The target was the 10 kDa chaperonin of a Candidatus Saccharibacteria bacterium.

Target sequence: MNIQPMADYIVVQAEEAVSKTASGLYLPGNAQEKPKTAKVVAVGSGVGEVKVGERVIYKNEYEAVNVKVGKEEFTLVYRANIIATVK

Starting binder sequence: MSEREEREELIRQIRELIPRIEELAEESEELNPDPDDEDSFFVDFNDASPLALGKRLIRDPKASLEKLRRAVRAMRAQISVVEQLIEAKRNS

In silico complex, binder last:
């Protein structure tokens, strides 16, 4: 994977976005906009708040670009949509 | 630059970006005839994509200046990643 994000974008590799409980129940109706967890695989030149290898929580907004390369799925996320890092 | 002037400029940029993205989308399909190929790539141009957003916003007289700025930014990011994937595929 050789994607170089634009200065204010971050490339993440999203974890499975939605899971059901053990009983199969789905999350509440507003969960379709819930934040997602992903691992940072590249950062744009202007991004200093997160680094490659960190895990982040982000909002999936219309500024995102979704790509698949072979079997791997990636999302390019605008920096302002990063909500938090996860230890 | 006034808000009206910036709005007109952003709309003009979106109008220029649309055909460029559509050219890249067509080229991407030509380069990836077999989606099961290990070397394939796919960029999502669905209704949630920057291309679709740009198309909707230039027809929306109520589109805010902030939404127009976001659309231009996202469409340029889409172009950048598609161009890189095309280049990588052609060089492999």
């Amino acid at each position: 994977m050789n994607i170089q994000p634009m200065a204010d974008y971050i490339v993440v590799q999203a974890e499975e976005a939605v899971s059901k409980t053990a009983s199969g129940l789905y999350l509440p109706g507003n969960a379709q906009e819930k934040p997602k967890t992903a691992k940072v695989v590249a950062v744009g030149s202007g991004v200093g708040e997160v680094k490659v290898g960190e895990r982040v929580i982000y909002k999936n907004e219309y500024e995102a670009v979704n790509v698949k390369v072979g079997k791997e799925e990636f999302t390019l996320v605008y920096r302002a949509n990063i909500i938090a890092t996860v230890k | 630059m006034s808000e009206r002037e910036e709005r007109e400029e952003l709309i003009r940029q979106i109008r220029e970006l649309i055909p460029r993205i559509e050219e890249l989308a067509e080229e991407s399909e030509e380069l990836n005839p077999d989606p099961d190929d290990e070397d394939s790539f796919f960029v999502d141009f669905n209704d949630a994509s920057p291309l679709a957003l740009g198309k909707r916003l230039i027809r929306d007289p109520k589109a805010s200046l902030e939404k127009l700025r976001r659309a231009v930014r996202a469409m340029r990011a889409q172009i950048s990643v598609v161009e890189q994937l095309i280049e990588a595929k052609r060089n492999s």

All structures and outcomes described here were predicted by computation, and none was tested experimentally.

Trial 1 introduced p.Glu38Asp, p.Phe42Tyr and p.Gln84Leu into the starting binder, and predicted target engagement was reduced. Binder residue 38, in a loop, still only grazed target Gly70, and strand residue 42 kept its backbone hydrogen bond with target Lys68. The clearest change was in helix 3, where Gln84 had hydrogen-bonded to the backbone of target Gln4. Leucine, lacking a polar group, lay against target Ile3 instead, which may explain the loss. The starting design remained the current lead.

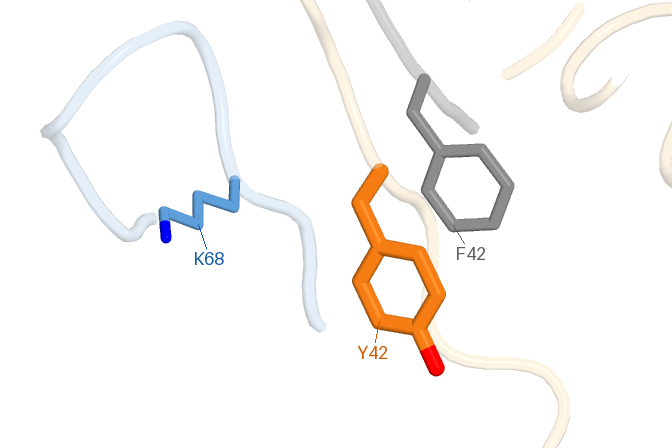
Close-up of p.Phe42Tyr beside target Lys68, with the old side chain gray, the new one orange and target residues blue. These views use one predicted model apiece and draw its polar contacts as dashes; the discussion ignores those that don't recur across predictions.

With p.Glu6Met, p.Lys67Glu and p.Ala74Gly installed in trial 2, the binder was predicted to be superior. Neither Met6 in helix 1 nor Glu67 in helix 3 touched the target consistently. Gly74 gave up the contact that alanine had made with target Glu63, while binder Pro50 gained one with that residue. Removing a methyl group may have let the surfaces settle differently, although no substitution was tested alone. This variant became the current lead.

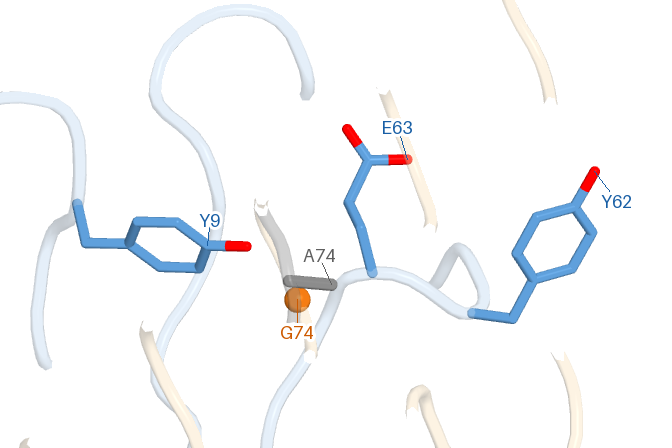
Close-up of p.Ala74Gly with target Tyr9, Tyr62 and Glu63.

Trial 3 combined p.Ser40Gln, p.Leu53Val, p.Arg73Lys and p.Ala77Pro, a set that was strongly detrimental to predicted binding. Binder residues 40 and 53 kept their contacts. Lys73, although still positive, lost the salt bridge that arginine had formed with target Glu63. Pro77 touched target Met6 and Val65 as well as Tyr9, but proline lacks the amide hydrogen that a helix needs and may have strained helix 3.

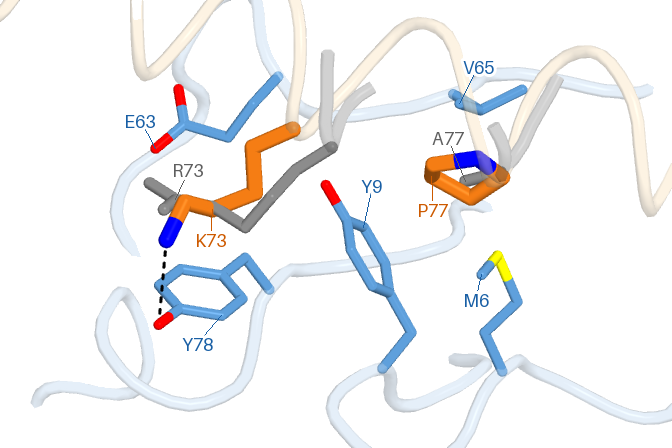
Close-up of p.Arg73Lys and p.Ala77Pro with target Met6, Tyr9, Glu63, Val65 and Tyr78.

What p.Phe41Leu, p.Val43Ala and p.Arg76Pro did in trial 4 was to reduce predicted binding. On the binder's strand, Leu41 still met target Val69, but Ala43 was too short to preserve valine's hydrophobic contact with target Val67. Pro76 stayed against target Met6 while placing a helix breaker in helix 3. A new salt bridge from binder Asp36 to target Lys68 evidently did not compensate.

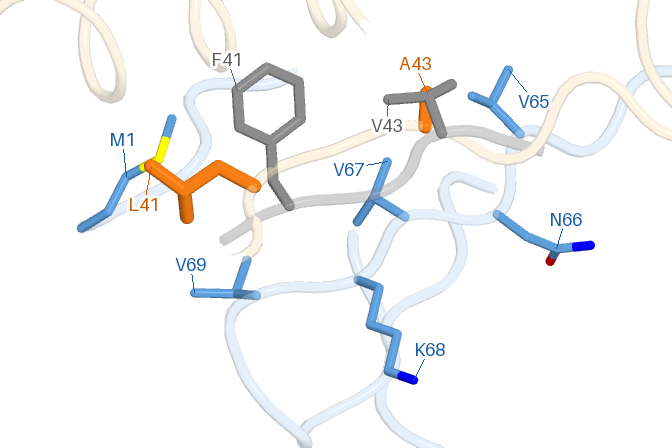
Close-up of p.Phe41Leu and p.Val43Ala with target Met1 and Val65 through Val69.

The p.Leu51Tyr, p.Ser80Asn and p.Glu87Ala variant of trial 5 gained predicted affinity and became the current lead. Binder residues 51 and 87 had no persistent target contact before or after, and Asn80 in helix 3 rested against target Met6 as serine had. The contacts did not explain the gain.

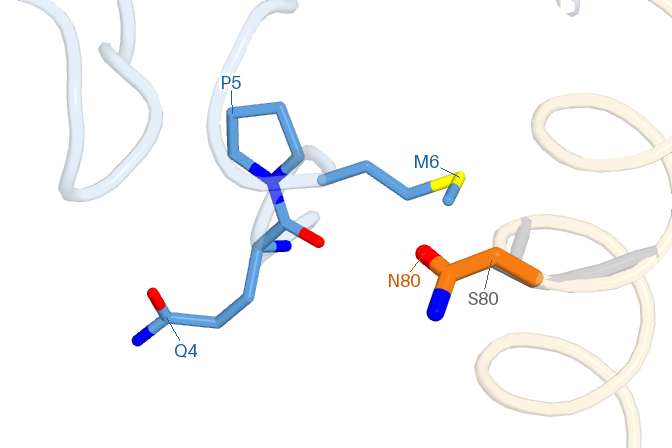
Close-up of p.Ser80Asn with target Gln4, Pro5 and Met6.

For p.Phe42Leu, p.Val43Tyr and p.Arg73Tyr in trial 6, the predicted binding outcome against the current lead was a loss. The two strand residues kept their partners, target Lys68 and Val67. Tyr73 reached target Met6 and Asp8 but could not form arginine's salt bridge with target Glu63, and binder Arg70 lost its bridge to target Glu61. Weaker charge pairing with this acidic loop was a plausible cause.

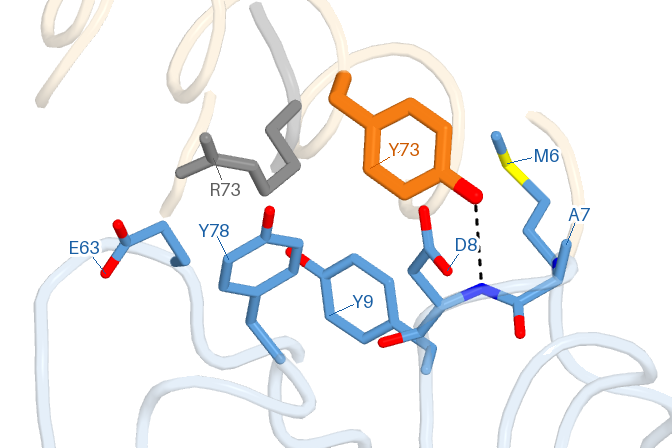
Close-up of p.Arg73Tyr with target Met6 through Tyr9, Glu63 and Tyr78.

Trial 7 introduced p.Phe42Gln, p.Ala52Gly, p.Leu53Ile and p.Glu67Asp, and predicted engagement improved. Gln42 retained the backbone bond with target Lys68, which needs no particular side chain. In helix 2, Gly52 stayed clear of the target and Ile53 lay against target Tyr62 as leucine had. Asp67 gained a backbone hydrogen bond to that tyrosine, a possible but unproven contributor. All four substitutions were carried into the current lead.

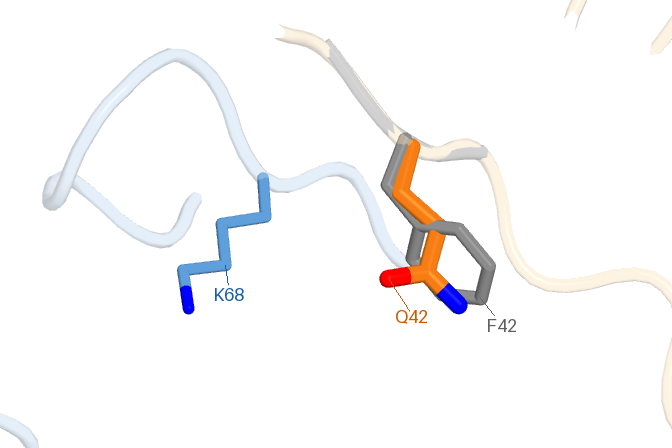
Close-up of p.Phe42Gln beside target Lys68.

With p.Ser40Asn, p.Phe41Met, p.Ala77Leu and p.Asn80Ala installed in trial 8, the modelled binder was far inferior. Asn40 kept the backbone bond with target Gly70, but Met41 no longer covered target Val69, and Ala80 let go of target Met6. Leu77 reached beyond target Tyr9 to Val65 and Leu76. Its bulk may have displaced neighbouring parts of the binder, since Val43 lost target Val67 and Asp67 lost its bond to target Tyr62.

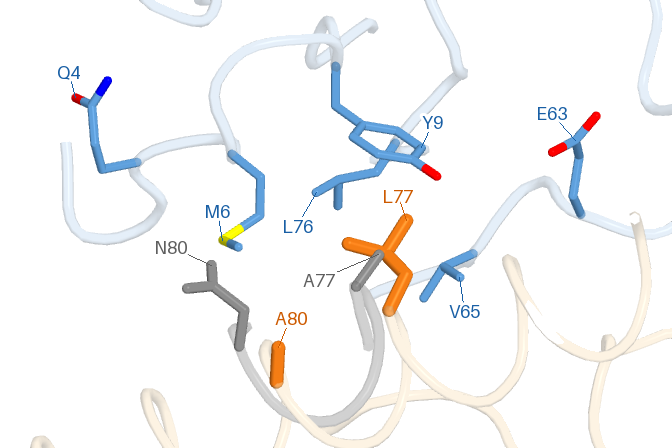
Close-up of p.Ala77Leu and p.Asn80Ala with target Gln4, Met6, Tyr9, Glu63, Val65 and Leu76.

In trial 9, p.Arg70Gln, p.Ala71Ser and p.Arg73Phe were together highly detrimental to computed binding. Both arginines of helix 3 had paired with target Glu63, and Arg70 also with target Glu61. Their neutral replacements abolished these salt bridges, the likeliest reason for the decline. Binder residue 71 lost only a marginal contact with target Tyr62.

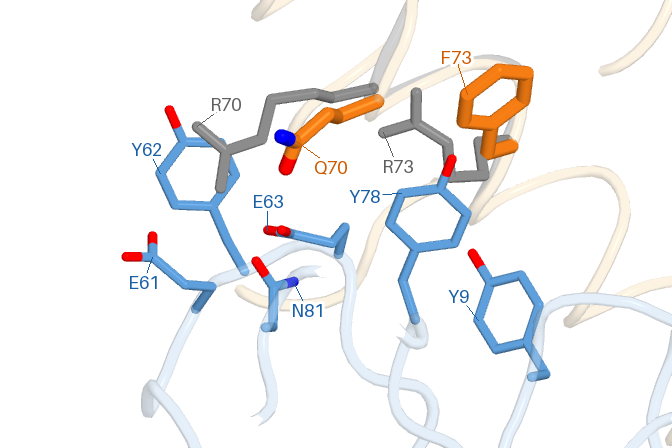
Close-up of p.Arg70Gln and p.Arg73Phe with target Tyr9, Glu61, Tyr62, Glu63, Tyr78 and Asn81.

Trial 10 made p.Asp37Leu, p.Arg73Asn and p.Leu85Phe, which lowered predicted binding. Binder loop residue 37 remained peripheral. Phe85, late in helix 3, engaged target Met1, Ile3, Val67 and Val69 more fully than leucine had. The short, neutral Asn73, however, lost the salt bridge with target Glu63 and scarcely reached target Tyr9 and Tyr78, which may have outweighed the added hydrophobic contact.

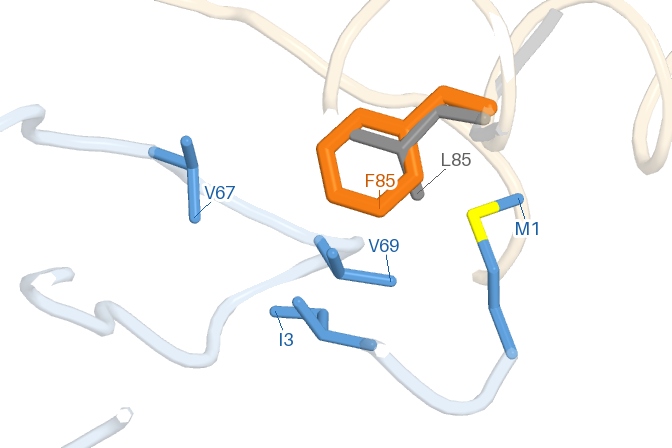
Close-up of p.Leu85Phe with target Met1, Ile3, Val67 and Val69.

The p.Phe41Leu, p.Arg70Asn and p.Ala77Leu variant of trial 11 lost much predicted affinity. Leu41 maintained contact with target Val69, but Asn70 formed no salt bridges and no longer lay against target Tyr62. As in trial 8, Leu77 spread onto target Val65 and Leu76 while binder Val43 lost target Val67. Lost charge and crowding could both have contributed.

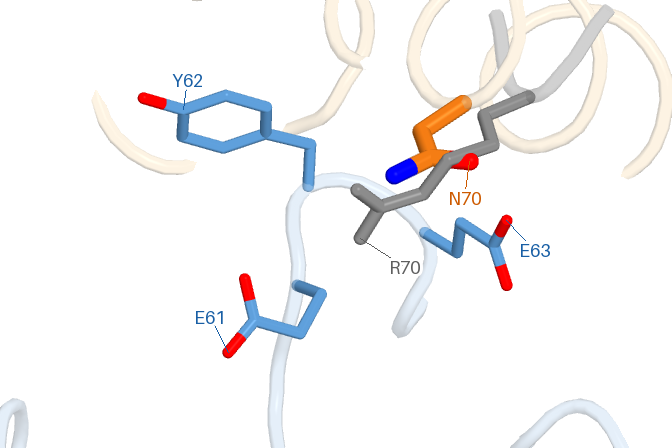
Close-up of p.Arg70Asn with target Glu61, Tyr62 and Glu63.

For p.Gln42Glu, p.Ile53Met and p.Gly74Ala in trial 12, the computed outcome was a loss of binding. Binder residues 42 and 53 kept their partners. The restored Ala74 again pressed on target Glu63, while binder Pro50 lost that contact, and binder Asp67 and Arg70 lost their hold on target Tyr62. This mirrored trial 2 and suggested that glycine left useful room for the target loop.

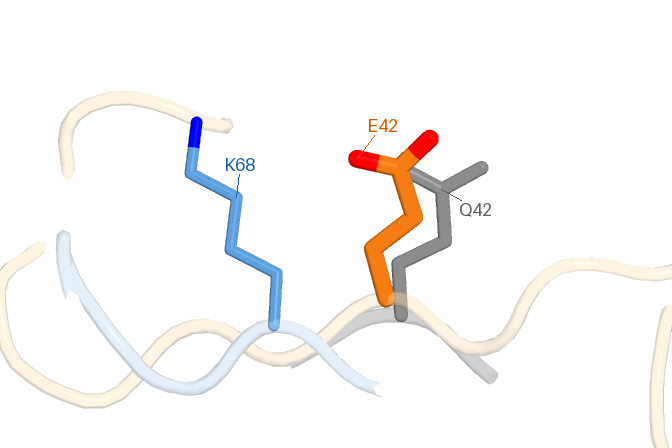
Close-up of p.Gln42Glu beside target Lys68.

Trial 13 introduced p.Asp44Glu, p.Leu57Met and p.Gln78Lys, and modelled engagement fell below that of the current lead. Asp44, just past the binder's strand, had shared a backbone hydrogen bond with target Asn66, whereas Glu44 only brushed it. Met57 remained marginal to target Tyr62, and Lys78 stayed against target Val65, placing a charge beside a nonpolar side chain. Either the looser strand pairing or that charge might have been responsible.

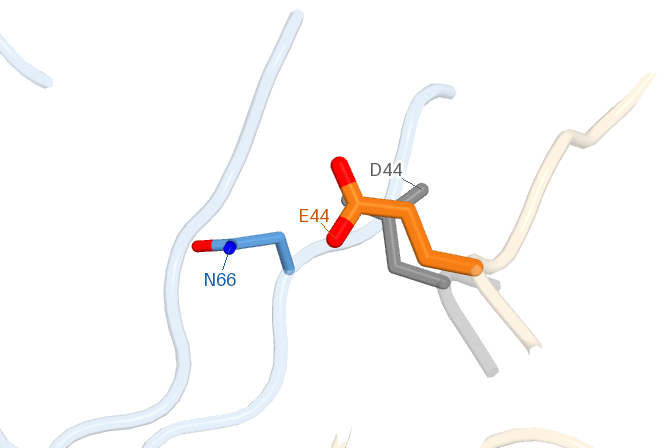
Close-up of p.Asp44Glu beside target Asn66.

With p.Asp44Glu, p.Asp67Asn and p.Arg70Lys installed in trial 14, the binder was predicted to be roughly equivalent, and the current lead was retained. This time Glu44 kept the backbone bond with target Asn66, so glutamate did not necessarily break it. Asn67 added hydrogen bonding and packing with target Tyr62. Lys70 lost the bridge to target Glu63 but preserved the one to Glu61, suggesting that a long, positive side chain could substitute here.

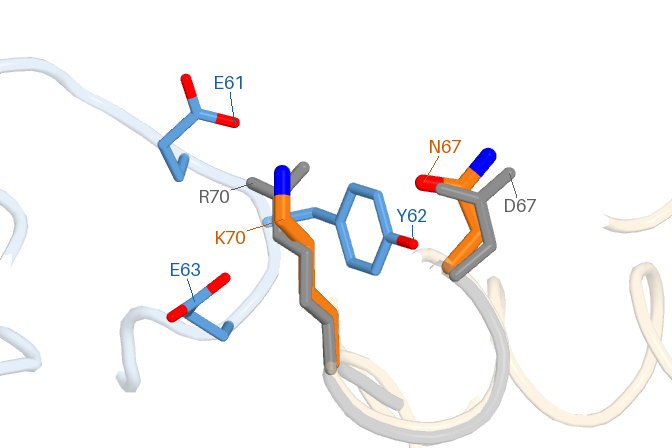
Close-up of p.Arg70Lys and p.Asp67Asn with target Glu61, Tyr62 and Glu63.

Trial 15 combined p.Arg70His, p.Arg73His and p.Leu85Ile, which were severely detrimental to predicted binding. His70 hydrogen-bonded to target Glu63 and His73 to target Asp8, but histidine is short and mostly uncharged at neutral pH, and the salt bridges disappeared. New contacts from binder Ile85 to target Met1 and Val67 apparently could not make up the difference.

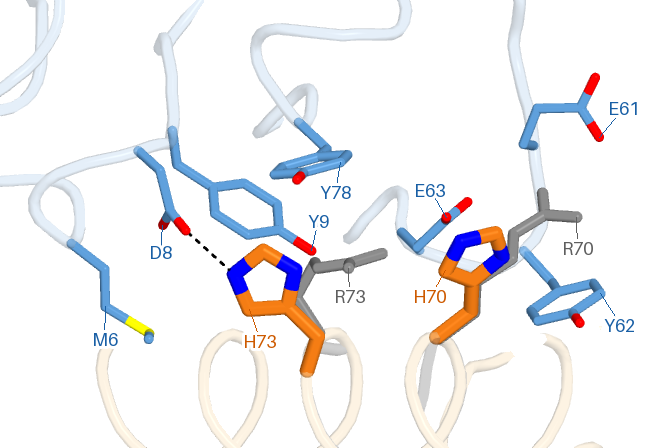
Close-up of p.Arg73His and p.Arg70His with target Met6, Asp8, Tyr9, Glu61, Tyr62, Glu63 and Tyr78.

In trial 16, p.Glu38Gln, p.Ser40Pro, p.Ser49Asn and p.Arg73Gly sharply reduced expected binding. In the binder's loops, Gln38 drifted from target Gly70, Pro40 kept its backbone bond there, and Asn49 made only glancing contacts. Gly73 had no side chain to pair with target Glu63 or cover target Tyr9 and Tyr78, and binder Arg70 lost target Glu61 and Tyr62. Disruption of this cluster probably accounted for much of the decline.

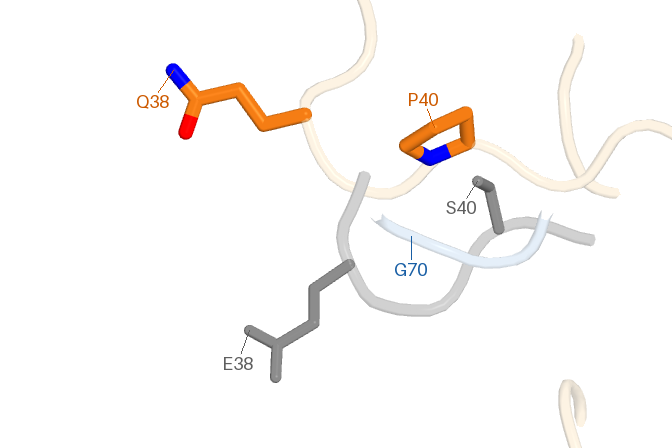
Close-up of p.Ser40Pro and p.Glu38Gln near target Gly70, with the old binder laid onto the new pose.

The p.Pro50Asn, p.Asp67Asn and p.Gln84Glu variant of trial 17 lost predicted affinity. Asn50 in helix 2 hydrogen-bonded to the backbone of target Tyr62 and Ala64, Asn67 added a bond to target Tyr62, and Glu84 kept the bond to target Gln4. Elsewhere, binder Asp44 parted from target Asn66 and binder Gln78 from target Val65, so the new bonds may have come at the expense of the fit along the target's strand.

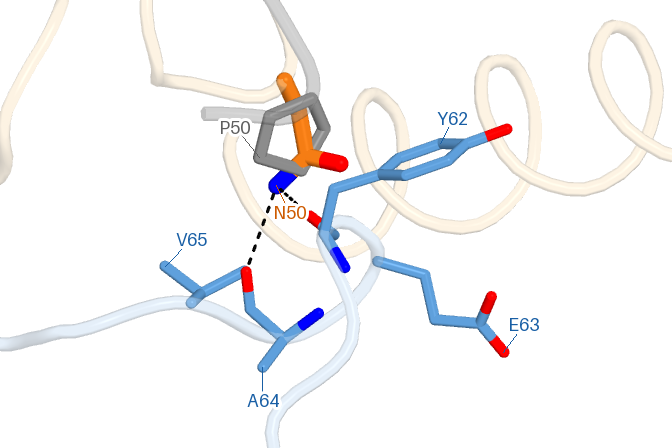
Close-up of p.Pro50Asn with target Tyr62, Glu63, Ala64 and Val65.

The best design overall was that of trial 7, which also carried the gains of trials 2 and 5. It was predicted to bind far better than the starting design, with a confidently modelled interface.

Final binder sequence: MSEREMREELIRQIRELIPRIEELAEESEELNPDPDDEDSFQVDFNDASPYGIGKRLIRDPKASLEDLRRAVRGMRAQINVVEQLIAAKRNS

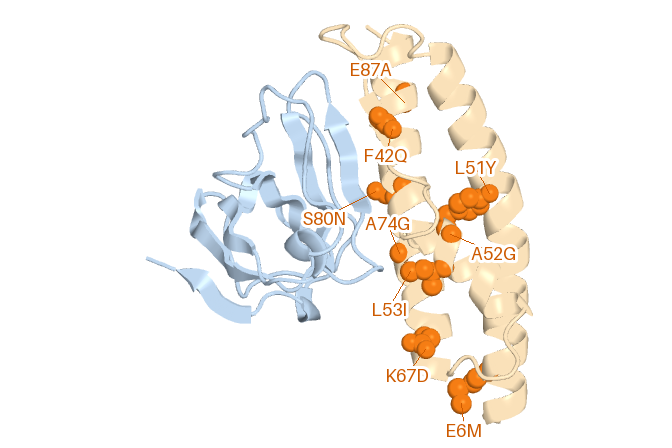
The whole final complex, with the target pale blue, the binder pale orange and side chains that differ from the start as orange spheres.

The predictions favored a binder that paired backbone to backbone with target Gly70, Lys68 and Asn66 through its residues 40, 42 and 44. Position 42 accepted a polar glutamine, while the intervening Phe41 and Val43 supplied hydrophobic cover for target Val69 and Val67. Along helix 3, binder Arg76 and Asn80 lay against target Met6, Gln78 against target Val65, and the nonpolar Val81 against target Ile3, Val67 and Leu76. Binder Gln84 offered a polar group to the backbone of target Gln4.

At the target's Glu61–Tyr62–Glu63 loop, the predictions favored long, positive side chains: arginine or possibly lysine at binder position 70, and arginine at 73, where it also covered target Tyr9 and Tyr78. Binder Pro50, Ile53 and Asp67 surrounded target Tyr62, and small residues, Gly74 and Ala77, appeared to permit a close approach. Because substitutions were always made in groups, these preferences remained inferences. The changes to avoid, on these predictions, were removing the charge at 70, replacing Arg73, enlarging residue 77, putting proline into helix 3 and trimming the strand's hydrophobic side chains, even where new contacts appeared in exchange.